The starting design was a 63-residue minibinder, with two helices joined by a loop, that had no well-defined position on its target when modelled. The target was a bacterial lysozyme inhibitor LprI-like N-terminal domain-containing protein.

Starting binder: MKYSKKELKYYISIYKNHVKRYQSYLKALGDFGDPEERKEIEEKLQKNEEKYESLKKQLKEAD

Target: MMLPRVLASVVLWAGICGAATAFDRKDEGIDCAHPTTTMESDLCASDVAAAADAELNTVYAQARQQLRTPDHGGSCSYCGEAEQQLVLAQRAWMQLRDHDCNAVYALNSDGTARNGAQMRCLTTLARDRTRQLREFYELL

Predicted starting complex, target first:
């Protein structure tokens, strides 16, 4: 039973390209699977942060759409208020994220680590918020 | 103009990704965004676009 090698090599590479290696910088001579300088690492981390933020924004839009469209065979009496609060919460969360990651930037004062640390902070917080929204609103 | 060409290309890429962040948010808002939410994000987008364009201009002048 040794078919996993064939499936893993074809399907998993396509899936991997959609995650950590979705950003192709080969024309710049950068392999984001194995960056060799701080600048390369920072650029790749920035790409990951942008992708994490894009996913969050998709999930946020899905949560709002669900609150505007009754499902499961019934109306939702308080979904208008829930959407209102979600909008306010997301705006507040964005300010929290910016301040947290600016603090991380400042904390790494030697200059060589601060950009990468900030990008990883942005990624972590975006992924955490995405998980929260999926959980709170039972999204897939 | 204190950045080298290599540094300018580096920061151009960073700010390009910042611009993408806010463009993605505006796209996610679509027709559902309230005007104040949209305006706040548009202001953040504009600030990052200005930095992005300024860096591109510096690279072009650096020759």
């Amino acid at each position: 039973m040794m078919l996993p090698r064939v499936l893993a090599s074809v399907v998993l590479w396509a899936g991997i390209c959609g995650a950590a290696t979705a950003f192709d910088r080969k024309d710049e001579g950068i392999d984001c699977a194995h960056p060799t300088t701080t600048m390369e690492s920072d650029l790749c981390a920035s790409d990951v942060a942008a992708a994490a933020d894009a996913e969050l924004n998709t999930v946020y839009a899905q949560a709002r759409q669900q609150l505007r469209t009754p499902d499961h065979g019934g109306s939702c009496s308080y979904c208008g208020e829930a959407e209102q609060q979600l909008v306010l919460a997301q705006r507040a969360w964005m300010q929290l994220r910016d301040h947290d990651c600016n603090a991380v930037y400042a904390l790494n004062s030697d200059g060589t680590a601060r950009n990468g640390a900030q990008m990883r902070c942005l990624t972590t917080l975006a992924r955490d918020r995405t998980r929260q929204l999926r959980e709170f609103y039972e999204l897939l | 103009m204190k950045y080298s060409k290599k540094e300018l290309k580096y920061y151009i890429s960073i700010y390009k990704n910042h611009v993408k962040r806010y463009q993605s948010y505006l796209k996610a808002l679509g027709d559902f965004g309230d005007p104040e939410e949209r305006k706040e994000i548009e202001e953040k987008l504009q600030k990052n676009e200005e930095k992005y364009e300024s860096l591109k201009k510096q690279l072009k002048e650096a020759d």

All structures and binding changes described here were computed, and none was checked by experiment. Each design added one binder substitution to the current lead, meaning the best sequence up to that point.

With the starting design as the baseline, p.Phe32Tyr kept predicted affinity about level. The substitution added a hydroxyl to an aromatic ring in the binder's loop. Neither version could be placed reliably on the target, so there were no contacts to compare, and Phe32 stayed.

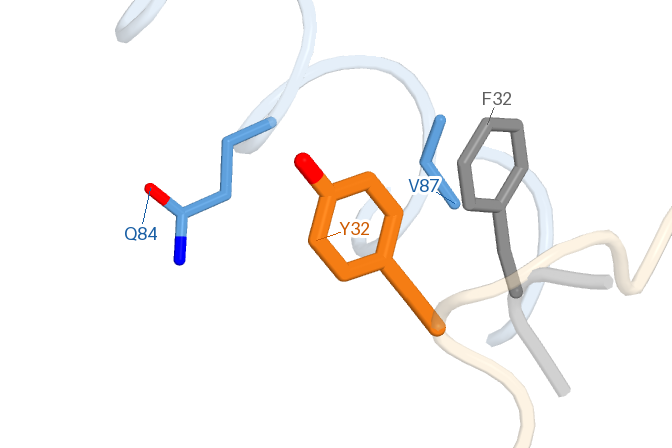
Binder p.Phe32Tyr near target Gln84 and Val87, with the old binder laid onto the new pose, the old side chain gray, the new one orange and target residues blue. Throughout, dashed lines are the polar contacts of just the one model drawn; the description keeps to bonds found in a majority of the models.

Once p.Tyr25Gln was in the sequence, predicted affinity was lower. A large aromatic side chain in the first helix became a smaller, polar amide. The binder's placement was uncertain before and after, so contacts could not explain the decline, and the substitution was dropped.

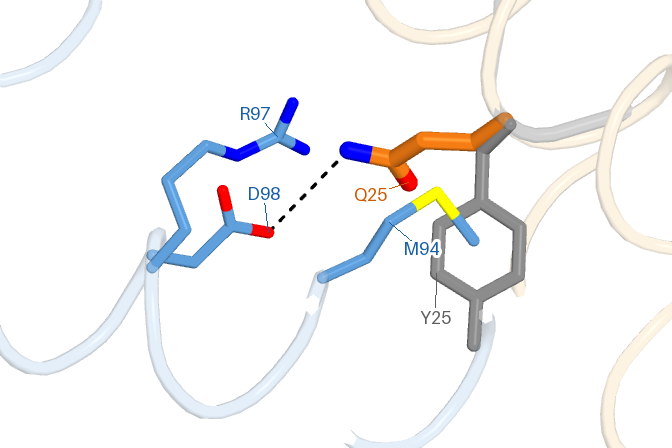
Binder p.Tyr25Gln near target Met94, Arg97 and Asp98, with the old binder overlaid on the new pose.

It seemed from the modelling that p.Leu29Ile left affinity higher. The binder now had a defined pose, with Ile29 of the first helix resting against target Arg91. Isoleucine is as hydrophobic as leucine but branches closer to the backbone, a shape that may have fitted this surface better. This design became the current lead.

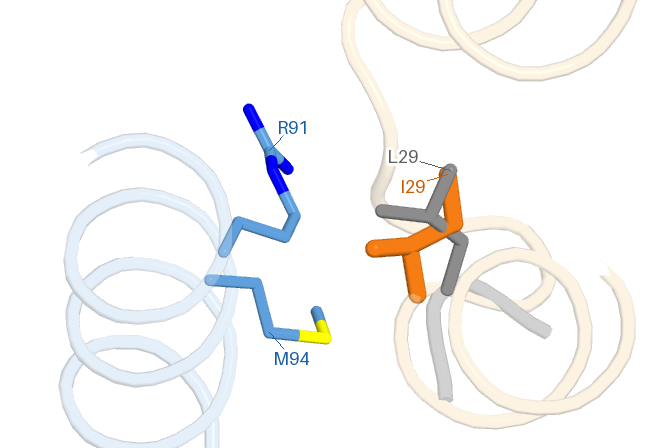
Binder p.Leu29Ile near target Arg91 and Met94, with the old binder overlaid on the new pose.

The binder bearing p.Arg21Gln was predicted to perform like the current lead. In the first helix, Arg21 had leaned on target Leu122 while holding its positive charge close to target Arg97. Gln21 instead met target Ala50 and Asp53, and the binder shifted. Its Ile14 moved from target Asn115 to Leu43, and its Tyr25 reached target Asn57. Binder Asn17 left target Met119 and traded a hydrogen bond to the backbone of target Ser46 for one to Asp47. Removing the like-charge pairing was apparently not enough in itself, and the lead stood.

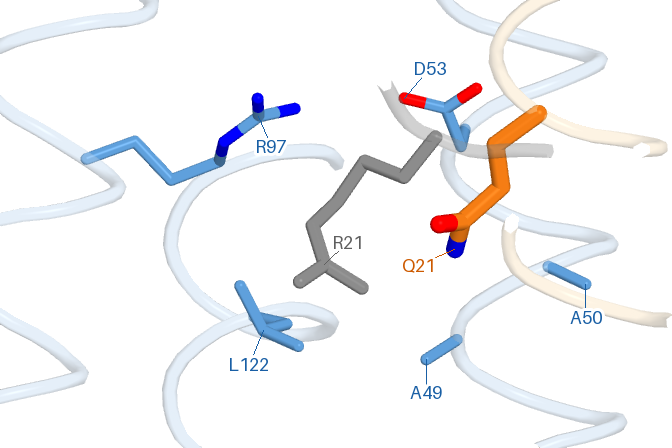
Binder p.Arg21Gln with target Ala49, Ala50, Asp53, Arg97 and Leu122.

For p.Glu7Arg, the computed effect on binding was strongly unfavorable. Glu7, early in the first helix, had only grazed target Met39, yet with Arg7 the binder no longer had a reliable pose. So faint a contact did not explain so large a loss, although a long, positive side chain may have been poorly tolerated there. Glu7 was retained.

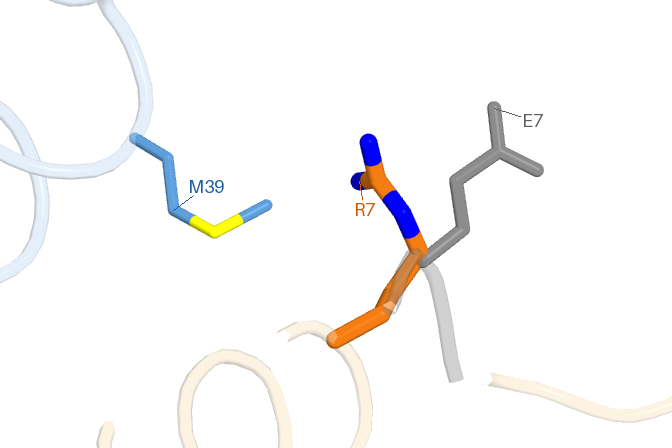
Binder p.Glu7Arg beside target Met39.

For p.Arg21Met, the predicted direction of binding was upward. Met21 lay against target Ala50 and Asp53, giving up the arginine's contact with target Leu122 and its closeness to Arg97. As the pose shifted, binder Tyr11 gained a hydrogen bond to target Asn115. Binder Asn17 exchanged its bond to the target Ser46 backbone for one to Asp47 and reached target Ala50, while both it and binder Ile14 left target Met119. Glutamine had also removed the charge and found the same partners, so methionine's advantage probably lay in its nonpolar side chain beside the alanine methyl group. The substitution was carried forward.

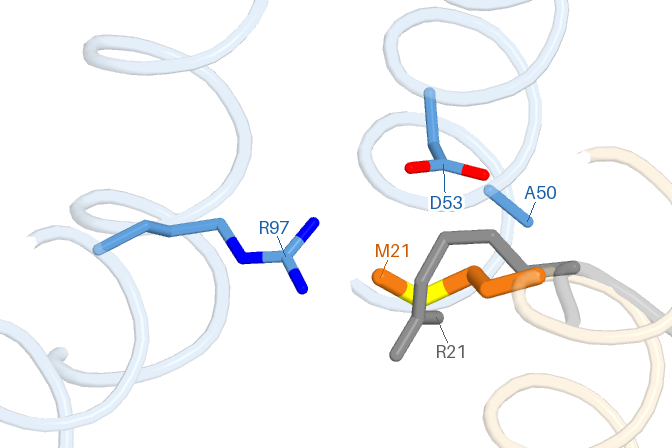
Binder p.Arg21Met near target Ala50, Asp53 and Arg97, with the old binder overlaid on the new pose.

Against the current lead, p.Ser24Thr lowered predicted affinity sharply. Ser24 in the first helix had hydrogen-bonded to target Asn57, whereas Thr24 sat against target Ala54 without that bond. Threonine also carries a hydroxyl, but its extra methyl may have kept that group from pointing toward the asparagine. Ser24 stayed.

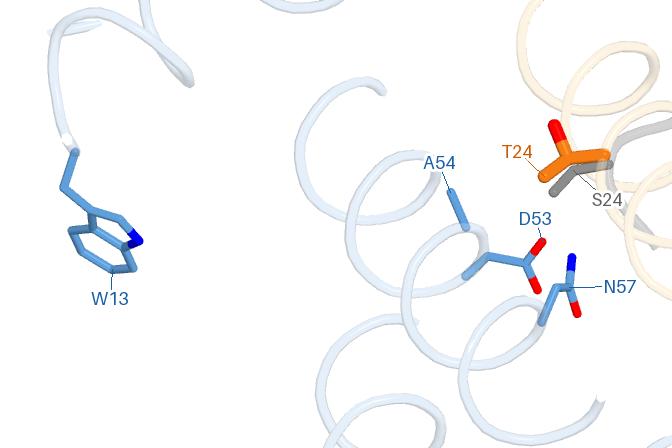
Binder p.Ser24Thr with target Trp13, Asp53, Ala54 and Asn57.

With p.Phe32Met in the sequence, affinity was expected to be higher. In the binder's loop, Phe32 had lain across target Arg64, Gln65 and Arg68, with backbone hydrogen bonds to those arginines. Met32 preserved all of this and also reached target Ala61, while binder Met21 gained a backbone hydrogen bond to target Asn57. A flexible, nonpolar chain plausibly followed the target helix more closely than a rigid ring could. This design took over as the current lead.

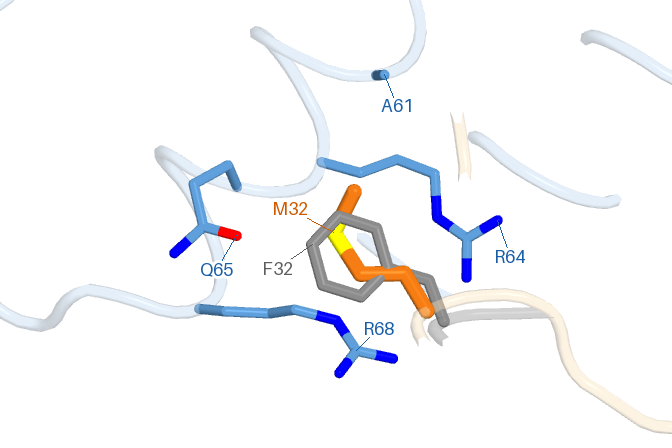
Binder p.Phe32Met with target Ala61, Arg64, Gln65 and Arg68.

The substitution p.His18Phe appeared to leave modelled affinity higher. His18 in the first helix had scarcely reached target Met119, but Phe18 packed against it, and binder Ile14 gained contact with target Asn115. Phenyl rings pair well with methionine, so replacing the polar imidazole probably made better use of this hydrophobic patch. Phe18 joined the current lead.

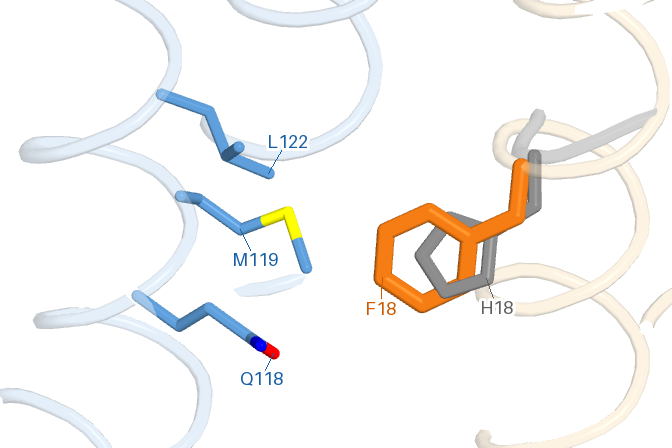
Binder p.His18Phe with target Gln118, Met119 and Leu122.

The binder bearing p.Tyr25Gln, this time made from a lead with a defined pose, was predicted to underperform that lead by a wide margin. Tyr25 had spanned target Asn57, Tyr60 and Met94. Gln25 kept only Asn57 among these and added a hydrogen bond to target Asp53. Binder Tyr11 and Ile14 lost their hold on target Asn115, and binder Ile29 left target Tyr60. New packing of binder Ile14 on target Leu43 and binder Phe18 on target Leu122 did not compensate. The ring's broad surface seemed worth more than the new polar bond, and Tyr25 was kept.

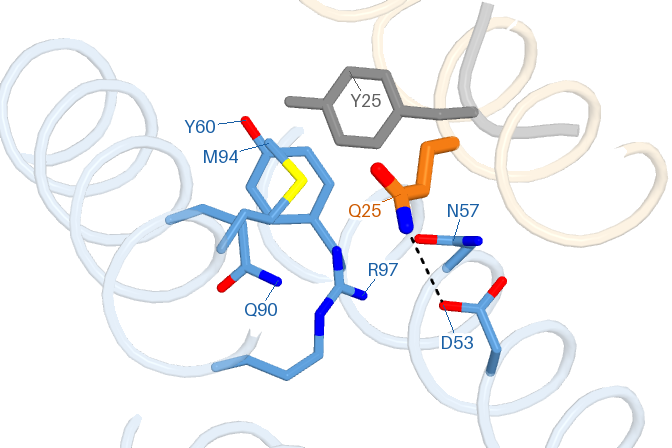
Binder p.Tyr25Gln with target Asp53, Asn57, Tyr60, Gln90, Met94 and Arg97.

Relative to the current lead, p.Asp34Glu held computed affinity near baseline. Asp34 in the loop had brushed target Arg64 and Val87, and the longer Glu34 made fuller contact with the valine. An acidic side chain presumably gained little from that nonpolar neighbour, and the substitution was not adopted.

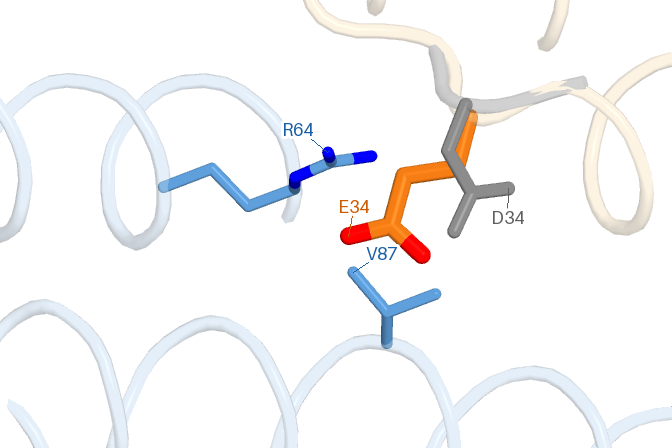
Binder p.Asp34Glu with target Arg64 and Val87.

Once p.Lys6Gln was in place, predicted affinity was essentially unchanged. Either side chain, near the start of the first helix, rested on target Met39. The contact probably relied on the methylene groups they share rather than on charge. Lys6 remained.

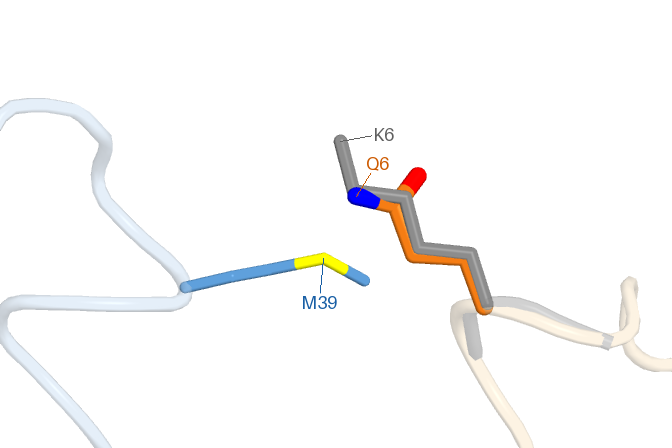
Binder p.Lys6Gln beside target Met39.

It seemed that p.Lys47Glu left predicted affinity about where it had been. Neither residue at this position in the second helix made lasting contact with the target, which likely explained why even a charge reversal was tolerated. The lead did not change.

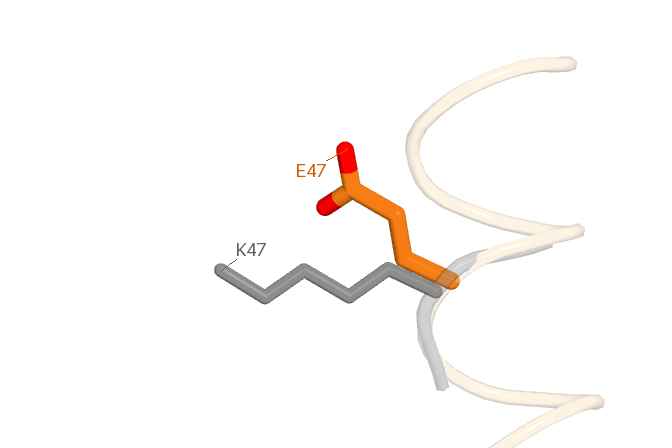
Binder p.Lys47Glu, with no target residue close enough to be drawn.

In the modelling, the binder bearing p.Glu7Ile performed like the current lead. Glu7 by now packed against target Met39, which Ile7 only skimmed, and binder Phe18 picked up target Leu122. The negative charge thus looked dispensable, suggesting that the earlier loss at this position came from introducing arginine, although the lead had changed in between. Isoleucine was not carried forward.

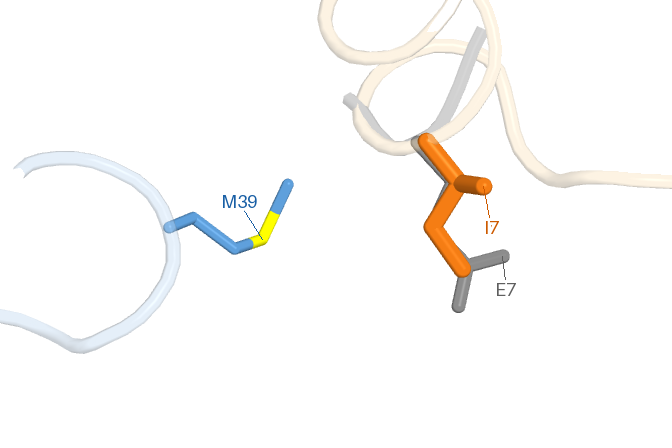
Binder p.Glu7Ile beside target Met39.

For p.Lys20Val, the predicted effect on binding was neutral. Although in the first helix, neither Lys20 nor Val20 engaged the target consistently. Binder Phe18 again reached target Leu122 without evident benefit, and Lys20 was left in place.

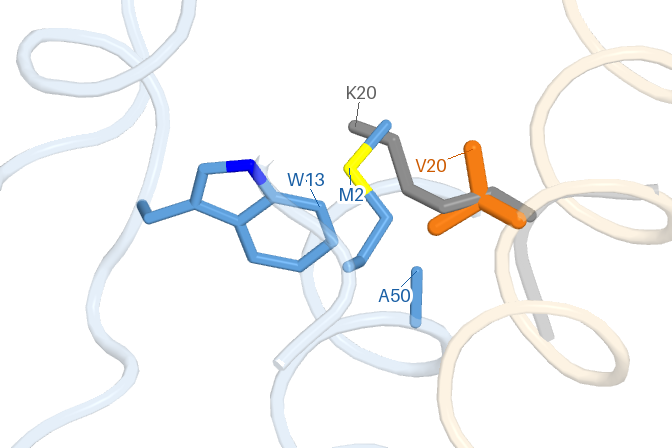
Binder p.Lys20Val with target Met2, Trp13 and Ala50.

With p.Glu40Asp, computed binding moved in neither direction to any clear degree. Glu40 in the second helix had formed a salt bridge with target Arg91 and a hydrogen bond to target Gln95. The shorter Asp40 kept only the bridge, and binder Lys44 lost its own salt bridge with target Asp98. The lost interactions may have contributed little, as is common where water competes for polar groups. The lead kept Glu40.

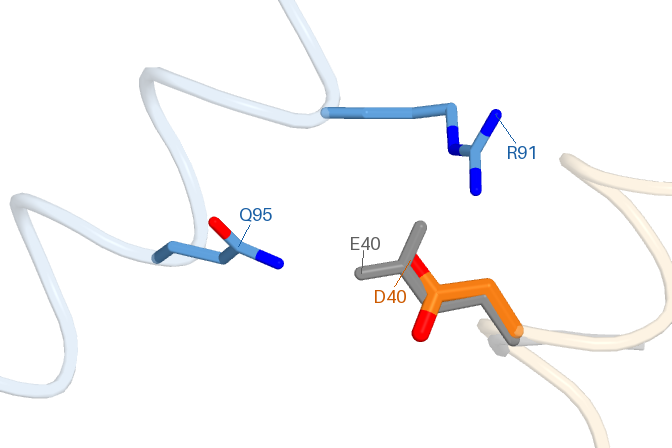
Binder p.Glu40Asp with target Arg91 and Gln95.

With the current lead as the baseline, p.Asn17Ala lowered predicted affinity. Asn17 in the first helix had hydrogen-bonded to target Ser46 and Asp47 and touched Ala50, whereas Ala17 merely rested on the serine. Binder Tyr11 and Ile14 disengaged from target Asn115, and binder Met21 from target Ala50. In exchange, binder Ile14 met target Leu43 and Met119, and binder Phe18 met target Leu122. The amide's hydrogen bonds had probably helped to align the helix, and Asn17 was retained.

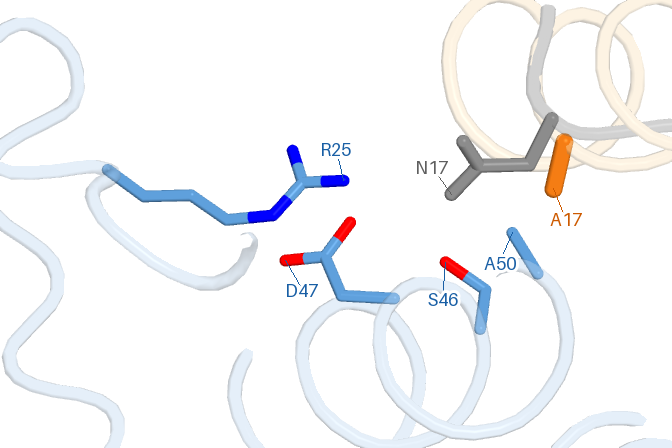
Binder p.Asn17Ala with target Arg25, Ser46, Asp47 and Ala50.

The best design overall carried p.His18Phe + p.Arg21Met + p.Leu29Ile + p.Phe32Met. It had a well-defined modelled interface and was predicted to bind far better than the starting design.

Final binder: MKYSKKELKYYISIYKNFVKMYQSYLKAIGDMGDPEERKEIEEKLQKNEEKYESLKKQLKEAD

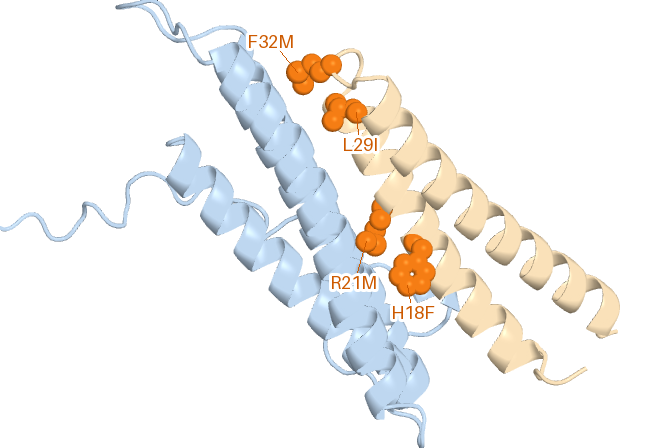
The whole final complex, with the target pale blue, the binder pale orange and side chains that differ from the start as orange spheres.

Against this target, the predictions favored nonpolar packing along the binder's first helix and loop. They preferred phenylalanine at position 18 against target Met119, methionine at 21 against target Ala50 and Asp53, tyrosine at 25 across target Asn57, Tyr60 and Met94, isoleucine at 29, which ended up against target Tyr60, and flexible methionine at 32 reaching target Ala61. They also favored compact hydrogen-bonding side chains, namely binder Asn17 for target Ser46 and Asp47, and binder Ser24 for target Asn57.

Other interface positions were never varied, so their importance was untested. Binder Tyr10, Tyr11 and Ile14 gathered around target Asn115, binder Ser13 bonded to target Arg25, and binder Glu37, Ile41 and Lys44 met target Arg64, Met94 and Asp98, respectively. Either acidic residue at binder position 40 paired with target Arg91, and positions 6, 20, 34 and 47 tolerated the substitutions tried without predicted gain. In the binder, the predictions argued against arginine at 7, arginine at 21 near target Arg97, threonine's added branch at 24, trading the ring at 25 for an amide, and removing the amide at 17.